# Swapping side chains on a minibinder for the nucleotidase YjjG

The starting design was an 89-residue helical minibinder set against the pyrimidine 5'-nucleotidase YjjG from Flavobacteriia.

Target: MLAINSLTTLFFDLDHTLWDFETNSAMTFQKIFNEEKINFSLERFIETYSPINHDCWKRYRNNKITHQELRVQRLERTFQALEYSCSPELLDRINQRYVDYLSDFTQLFEGTQQLLFKLGKRYEMHIITNGFDTVQYHKMNNSGLQPFFGKVFTAEGVGFKKPSPQIFEFALNDTGKKASESLMIGDSLEADVEGALNVSMQAIHFNSHGESVHNLCPIVYSMKELERLLL

Starting binder: MDLLASYTLSYLEAELEAIEEAIKKTKSEEYKKEFEEYYEKFKKKYEEIKASYPDYVPFDYEDLYKYLKSLNDKQLLKSMKNLQLFLEQ

Predicted complex (target, then binder):
Amino acid sequence: MLAINSLTTLFFDLDHTLWDFETNSAMTFQKIFNEEKINFSLERFIETYSPINHDCWKRYRNNKITHQELRVQRLERTFQALEYSCSPELLDRINQRYVDYLSDFTQLFEGTQQLLFKLGKRYEMHIITNGFDTVQYHKMNNSGLQPFFGKVFTAEGVGFKKPSPQIFEFALNDTGKKASESLMIGDSLEADVEGALNVSMQAIHFNSHGESVHNLCPIVYSMKELERLLL
Amino acid sequence: MDLLASYTLSYLEAELEAIEEAIKKTKSEEYKKEFEEYYEKFKKKYEEIKASYPDYVPFDYEDLYKYLKSLNDKQLLKSMKNLQLFLEQ
Repeated sequence: MLAINSLTTLFFDLDHTLWDFETNSAMTFQKIFNEEKINFSLERFIETYSPINHDCWKRYRNNKITHQELRVQRLERTFQALEYSCSPELLDRINQRYVDYLSDFTQLFEGTQQLLFKLGKRYEMHIITNGFDTVQYHKMNNSGLQPFFGKVFTAEGVGFKKPSPQIFEFALNDTGKKASESLMIGDSLEADVEGALNVSMQAIHFNSHGESVHNLCPIVYSMKELERLLL
Repeated sequence: MDLLASYTLSYLEAELEAIEEAIKKTKSEEYKKEFEEYYEKFKKKYEEIKASYPDYVPFDYEDLYKYLKSLNDKQLLKSMKNLQLFLEQ
């Protein structure tokens, strides 16, 4: 059970929590496939890509690969699994356009803006993300999220990735907030939930993409459920 | 307490500074005209909100300003349009 009465501050993950990454990513690939005239099922590509991309982010989070390796490997592994012949030149163009276009798509999970208006009246709100400075700022500005949040703590800007305690400790110190009065809301069981609990913050798991259930903290599946816990 | 007003004022301060710099730098008369129009709208809105919150304390927006300053004309105009939509809610 959350200790709601003690909370003053919410820290949100961005991707898969506020910003509907799966939808925006799919829209990005649709645009690229149209431009490059790739005659391949987008649905089948995404079904293969999503778990591979998740694995690549896990490897990056655990310092097994670099960000540059992540960007290349997730596309390479996907096309290899689909047995689609992709020249190095095409792969490079797809990768570059994905990076260029992704933050232009602005889908948020249903009810996000309405909830943030309500929460902002009661809580100080900030972002902690494993994403990169420019990309995450683009997503926030383009989707209208930026005005809701005082600070954006990125892995690139801080020098540490979730679940490492240093990024959480940095965010608490920089905002002048106590862990016991702070709540992390994120979609990753390992990075967000376990990471926050390890530094004595409270946590809510926004389970937007089918992670296993657990008893570490409350699990919600929508902004409506999140609202019921916090308001 | 209206914490959103503080964030909104700080965001407007950062945006106004970025627009002012972009007006000086842009080589496009079309973008310059757009930037000047948004600057006046946002400055007016900033003053209206600030009058309602005289005890406002600026939130540190250095990183936001650095980001906004890095945008090209097209990207900055998009930022302005998105901020306008937020303010109209």

The binder's first helix laid Leu3, Leu4, Tyr7 and Tyr11 across target residues 117–125 and 141–150. Its third helix put Tyr67 against target Tyr137, His138 and Asn141, while its fourth brought Phe86 to target Phe117, Pro147 and Phe148. Binder Asp60 formed a salt bridge with target Lys151.

All structures and binding effects here are model predictions, and experiments might disagree. Each step made swaps in the best binder so far, called the parent.

## 1. p.Leu4Ile and p.Leu71Thr

This pair gave a far looser predicted binder than the parent. Leu4 had rested on target Phe117, Gly120 and Phe148, while Leu71 only grazed target His138. The variant could not be placed reliably, leaving the responsible swap unknown.

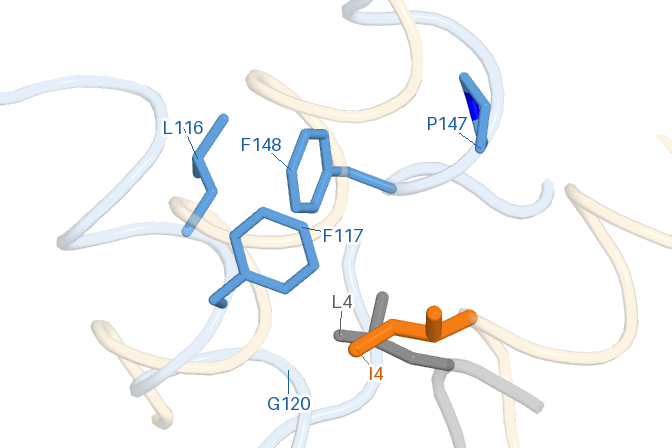
p.Leu4Ile overlaid on the parent's pose near target Phe117, Gly120 and Phe148, with the old side chain gray, the new one orange and target residues blue. Throughout, dashed lines are the polar contacts of just the one model drawn; some don't hold up in repeat predictions, and the text doesn't count them.

## 2. p.Leu3Tyr and p.Gln75Asn

With these swaps, binding was expected to fall sharply. Leu3 had leaned on target Tyr123 and Glu124, and Gln75 had brushed target His138. Tyrosine may have been too bulky, but no dependable pose emerged to check that.

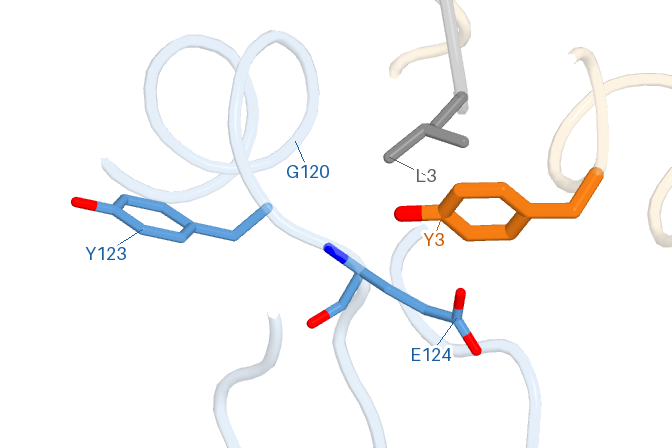
p.Leu3Tyr overlaid on the parent's pose beside target Tyr123 and Glu124.

## 3. p.Leu4Ser and p.Asp60Thr

The predicted effect was that binding got neither stronger nor weaker, so the parent stayed. Ser4 gave up leucine's hydrophobic packing and only skimmed target Gly120 and Pro147. Thr60 traded the salt bridge for packing on target Gly150 and Lys151 and hydrogen bonding to the Gly150 backbone. Gains may have offset losses, or neither original contact was essential.

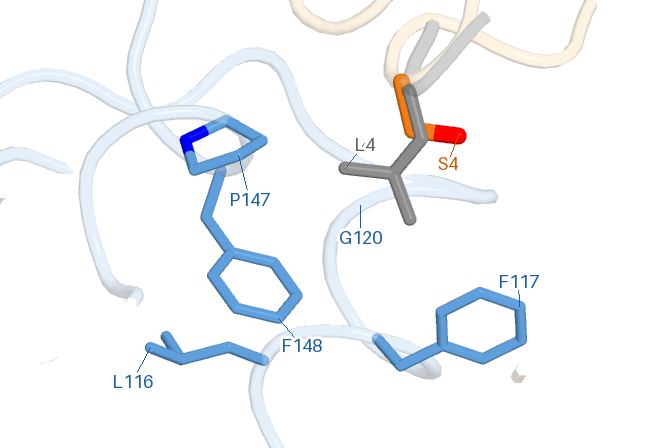
p.Leu4Ser near target Phe117, Gly120 and Pro147.

## 4. p.Tyr67Pro and p.Asn82Thr

These swaps made for a much worse predicted binder, with no trustworthy pose. Tyr67 had supplied ring packing and a hydrogen bond to target His138, and Asn82 had bonded to the backbone of target Asn141 and Asn142. Proline tends to disrupt helices and threonine has less reach than asparagine, so either could have hurt.

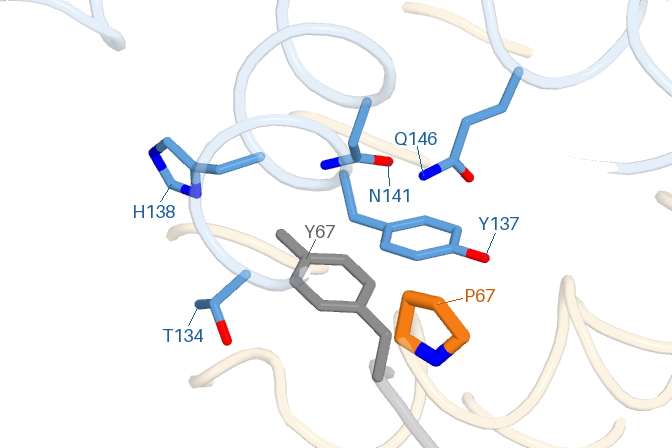
p.Tyr67Pro facing target Tyr137, His138 and Asn141.

## 5. p.Leu64Phe and p.Tyr67His

The resulting binder was predicted to be looser than the parent. Leu64 had sat against target Tyr137 and Gln146. Phenylalanine might have crowded that spot, and histidine might have fallen short of tyrosine's contacts, but the variant's placement was too uncertain to tell.

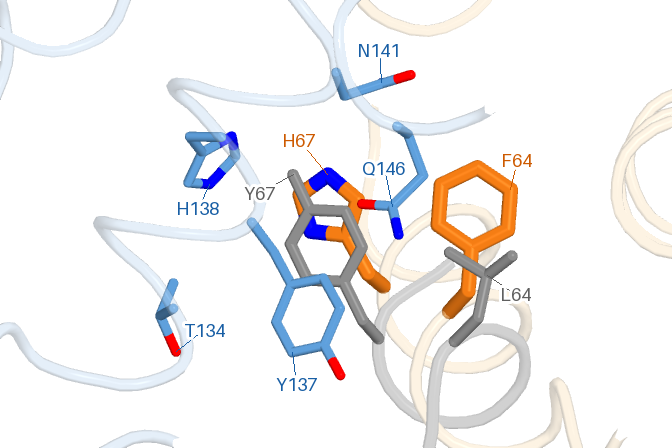
p.Leu64Phe and p.Tyr67His near target Tyr137, His138 and Gln146.

## 6. p.Tyr7Ala and p.Gln75Arg

Binding was expected to drop steeply with this pair. Tyr7 had covered target Glu124 and Phe148 through Gly150, and hydrogen-bonded to the target's Met125 backbone. Alanine could hardly fill that space, though the unreliable pose and the accompanying Arg75 left the cause open.

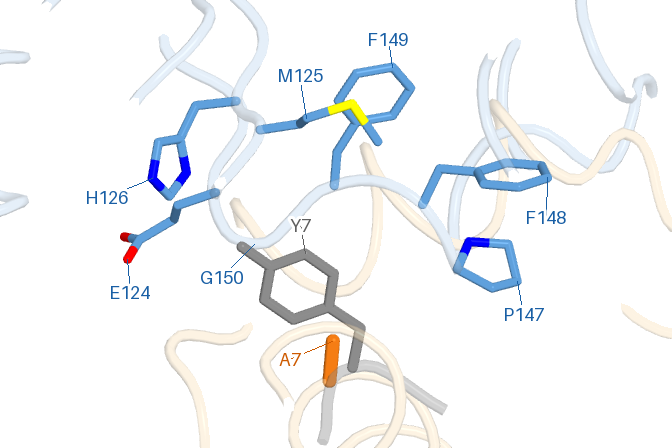
p.Tyr7Ala overlaid on the parent's pose near target Glu124, Met125 and Phe148.

## 7. p.Tyr7Arg and p.Ser52Glu

The predicted effect was much stronger binding, and this variant became the parent. Arg7 lay against target Phe148 and Phe149 without tyrosine's hydrogen bond. Binder Asp60 gained packing on target Lys151, while Leu3 lost target Glu124.

Arginine's long chain can pack on aromatic rings while its charged tip stays solvated, which may have suited this site. Position 52 had no persistent target contact before or after, but Glu52 could have helped indirectly.

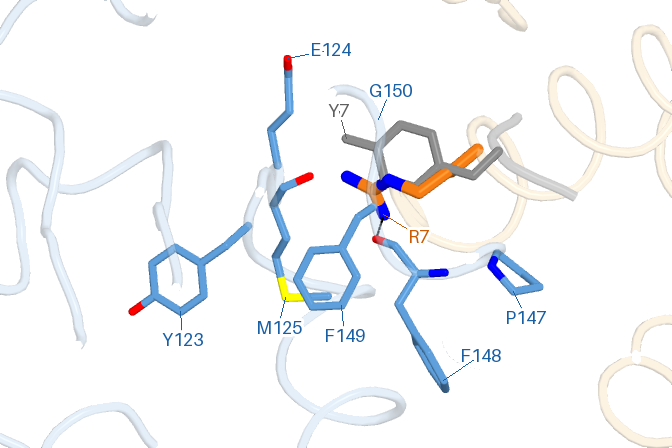
p.Tyr7Arg beside target Phe148 and Phe149.

## 8. p.Glu13Gln and p.Leu64Asn

These swaps made for a better predicted binder and were carried forward into the new parent. Position 13 stayed clear of the target. Leu64 had pressed on target Gln146, whereas Asn64 only grazed Gln146, Phe149 and Gly150. Binder Tyr67 now reached Gln146, and Ser79 lost a hydrogen bond to target Asn141. A smaller, polar residue at 64 may have let Tyr67 settle, although the swaps were never separated.

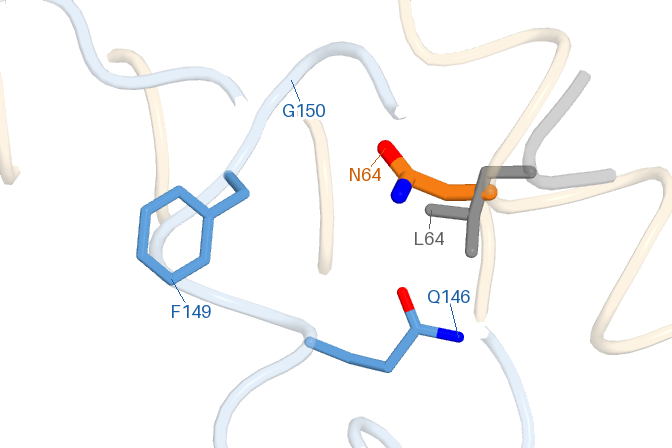
p.Leu64Asn near target Gln146, Phe149 and Gly150.

## 9. p.Glu20Lys and p.Tyr56Phe

This variant was modelled to bind about as tightly as the parent, which was retained. Neither position engaged the target consistently, which probably explains why reversing a charge and removing a hydroxyl mattered so little.

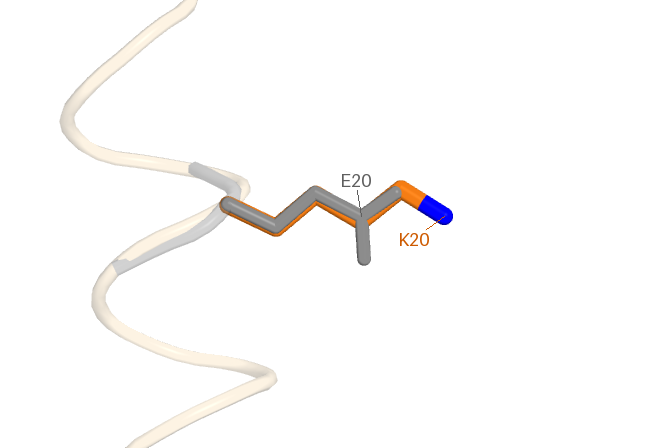
p.Glu20Lys, with no target residue close enough to draw.

## 10. p.Arg7Val and p.Asp60Phe

Here binding was expected to decrease greatly. Short, branched Val7 only skimmed the target Phe148 that arginine had packed against. Phe60 lay on target Gly150 and Lys151 but could form no salt bridge, and binder Leu3 and Leu4 lost contacts with target Lys121. Since the bridge had also gone in step 3 without net cost, lost reach at 7 or excess bulk at 60 seemed likelier causes.

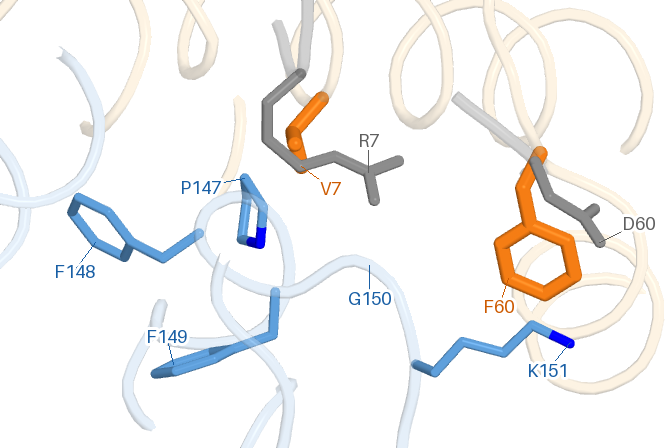
p.Arg7Val and p.Asp60Phe along target Pro147 through Lys151.

## 11. p.Glu15Gln and p.Glu20Lys

The computed effect was essentially unchanged binding, and the parent stood. Both positions remained outside the interface. Hydrogen bonds appeared from binder Asn64 to target Gln146 and from binder Ser79 to target Asn141, without a predicted benefit.

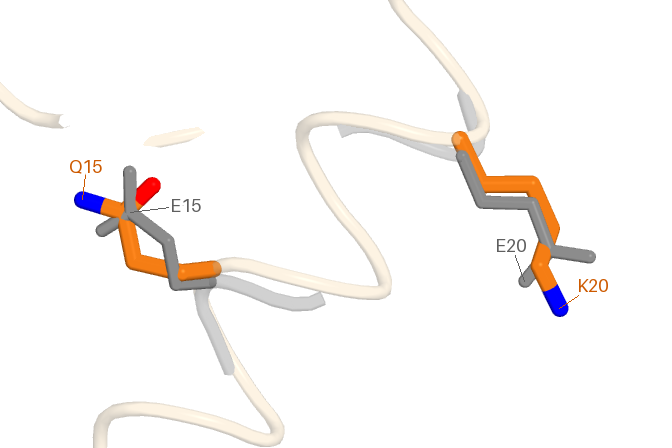
p.Glu15Gln and p.Glu20Lys, with no target residue within drawing range.

## 12. p.Glu15Gln and p.Glu30Lys

This pair made for an equivalent predicted binder and was not kept. Position 30, in the second helix, also lacked lasting target contact. The Asn64 and Ser79 hydrogen bonds returned, again suggesting that extra bonds need not mean tighter predicted binding.

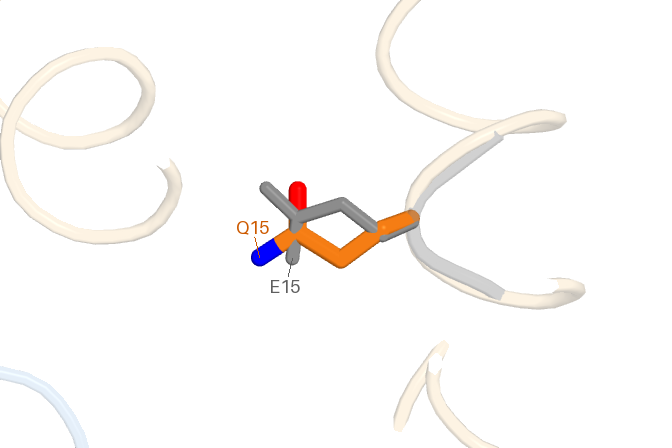
p.Glu15Gln, with no target residue nearby to show.

## 13. p.Leu71Ala and p.Leu83Lys

The result was a far looser predicted binder. Ala71 lost leucine's light touch on target His138 and Asn141. Leu83 had only brushed target Pro147, whereas Lys83 packed on Gly144 and Pro147 and hydrogen-bonded to Asn141. Across the interface, binder Leu3 and Leu4 lost their hold on target Lys121. The leucines at 71 and 83 may have supported the binder's own fold, or the lysine may have shifted its seating.

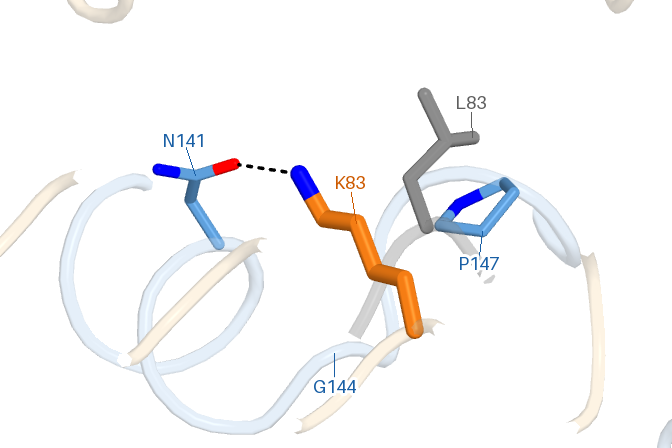
p.Leu83Lys near target Asn141, Gly144 and Pro147, with the old binder overlaid on the new pose.

## 14. p.Asp63Ile and p.Phe86Leu

With these swaps, binding was expected to fall far below the parent's, and no reliable pose was found. Asp63 had lain against target Lys151, and Phe86 against target Phe117, Pro147 and Phe148. Losing either a complementary charge or a broad aromatic face could have been responsible.

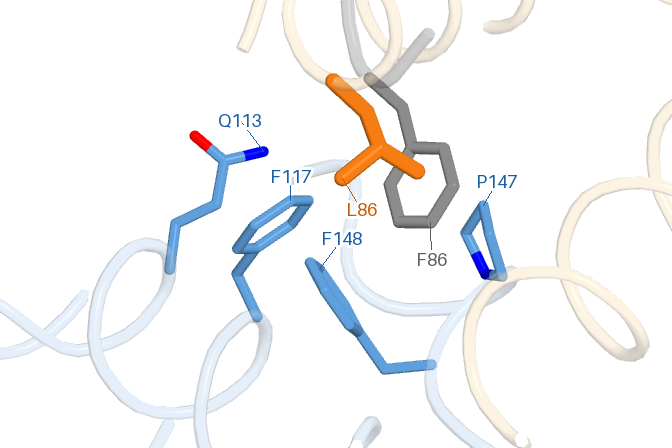
p.Phe86Leu beside target Phe117, Pro147 and Phe148.

## 15. p.Asp63Ser and p.Tyr67Lys

The modelled effect was much weaker binding. Ser63 let go of target Lys151. Lys67 kept target Tyr137 but lost His138, Asn141 and Gln146, including the hydrogen bond to His138. A narrow, flexible chain apparently could not cover what the ring had.

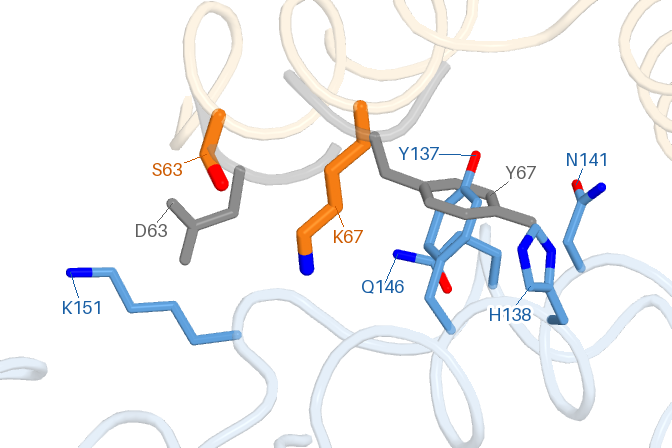
p.Asp63Ser and p.Tyr67Lys with target Tyr137, His138, Asn141, Gln146 and Lys151.

## 16. p.Leu3Ile and p.Tyr67Lys

These swaps made for a far worse predicted binder. Leu3 had packed along target Lys121 through Tyr123, with a backbone hydrogen bond to Lys121; Ile3 touched Tyr123 and Glu124 instead. Lys67 again held only target Tyr137, making it a common suspect with step 15, though it was never tried alone.

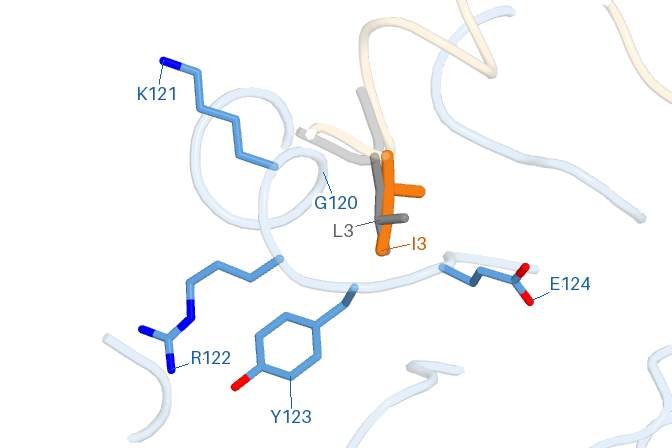
p.Leu3Ile alongside target Lys121 through Glu124.

## The best design and what the target wants

The best design came from step 8 and carried p.Tyr7Arg, p.Glu13Gln, p.Ser52Glu and p.Leu64Asn. It was predicted to bind far better than the start, with a confidently modelled interface.

Final binder: MDLLASRTLSYLQAELEAIEEAIKKTKSEEYKKEFEEYYEKFKKKYEEIKAEYPDYVPFDYEDNYKYLKSLNDKQLLKSMKNLQLFLEQ

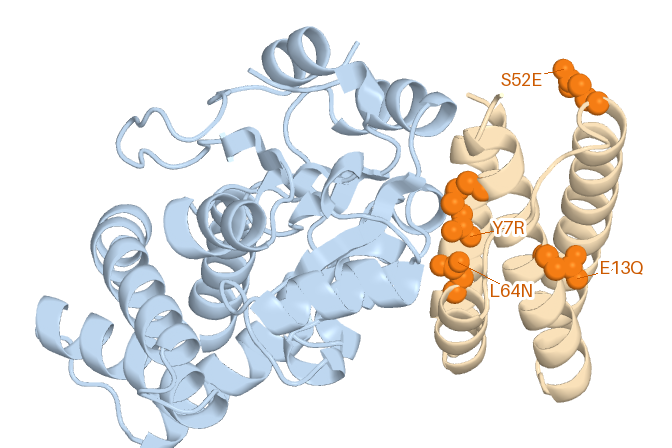
The final complex, with the target pale blue, the binder pale orange and side chains differing from the start as orange spheres.

Because swaps came in pairs, preferences at single positions remain inferences. The predictions favor a long side chain at binder position 7, best of all arginine among those tried, against target Phe148. They favor tyrosine at 67 across target Tyr137, His138, Asn141 and Gln146, and phenylalanine at 86 on the hydrophobic Phe117, Pro147 and Phe148 patch.

Around those anchors, the favored binder had Leu3 and Leu4 near target Lys121, a small polar residue at 64, Asn82 bonding to the target backbone, and aspartates at 60 and 63 facing target Lys151. Positions 4 and 60 tolerated serine and threonine together.

The predictions argue against short side chains at 7, replacing Tyr67 or Leu3, and disturbing Leu71 or Leu83 merely because they make little target contact. Charge changes at 15, 20 and 30, away from the interface, offered no predicted gain.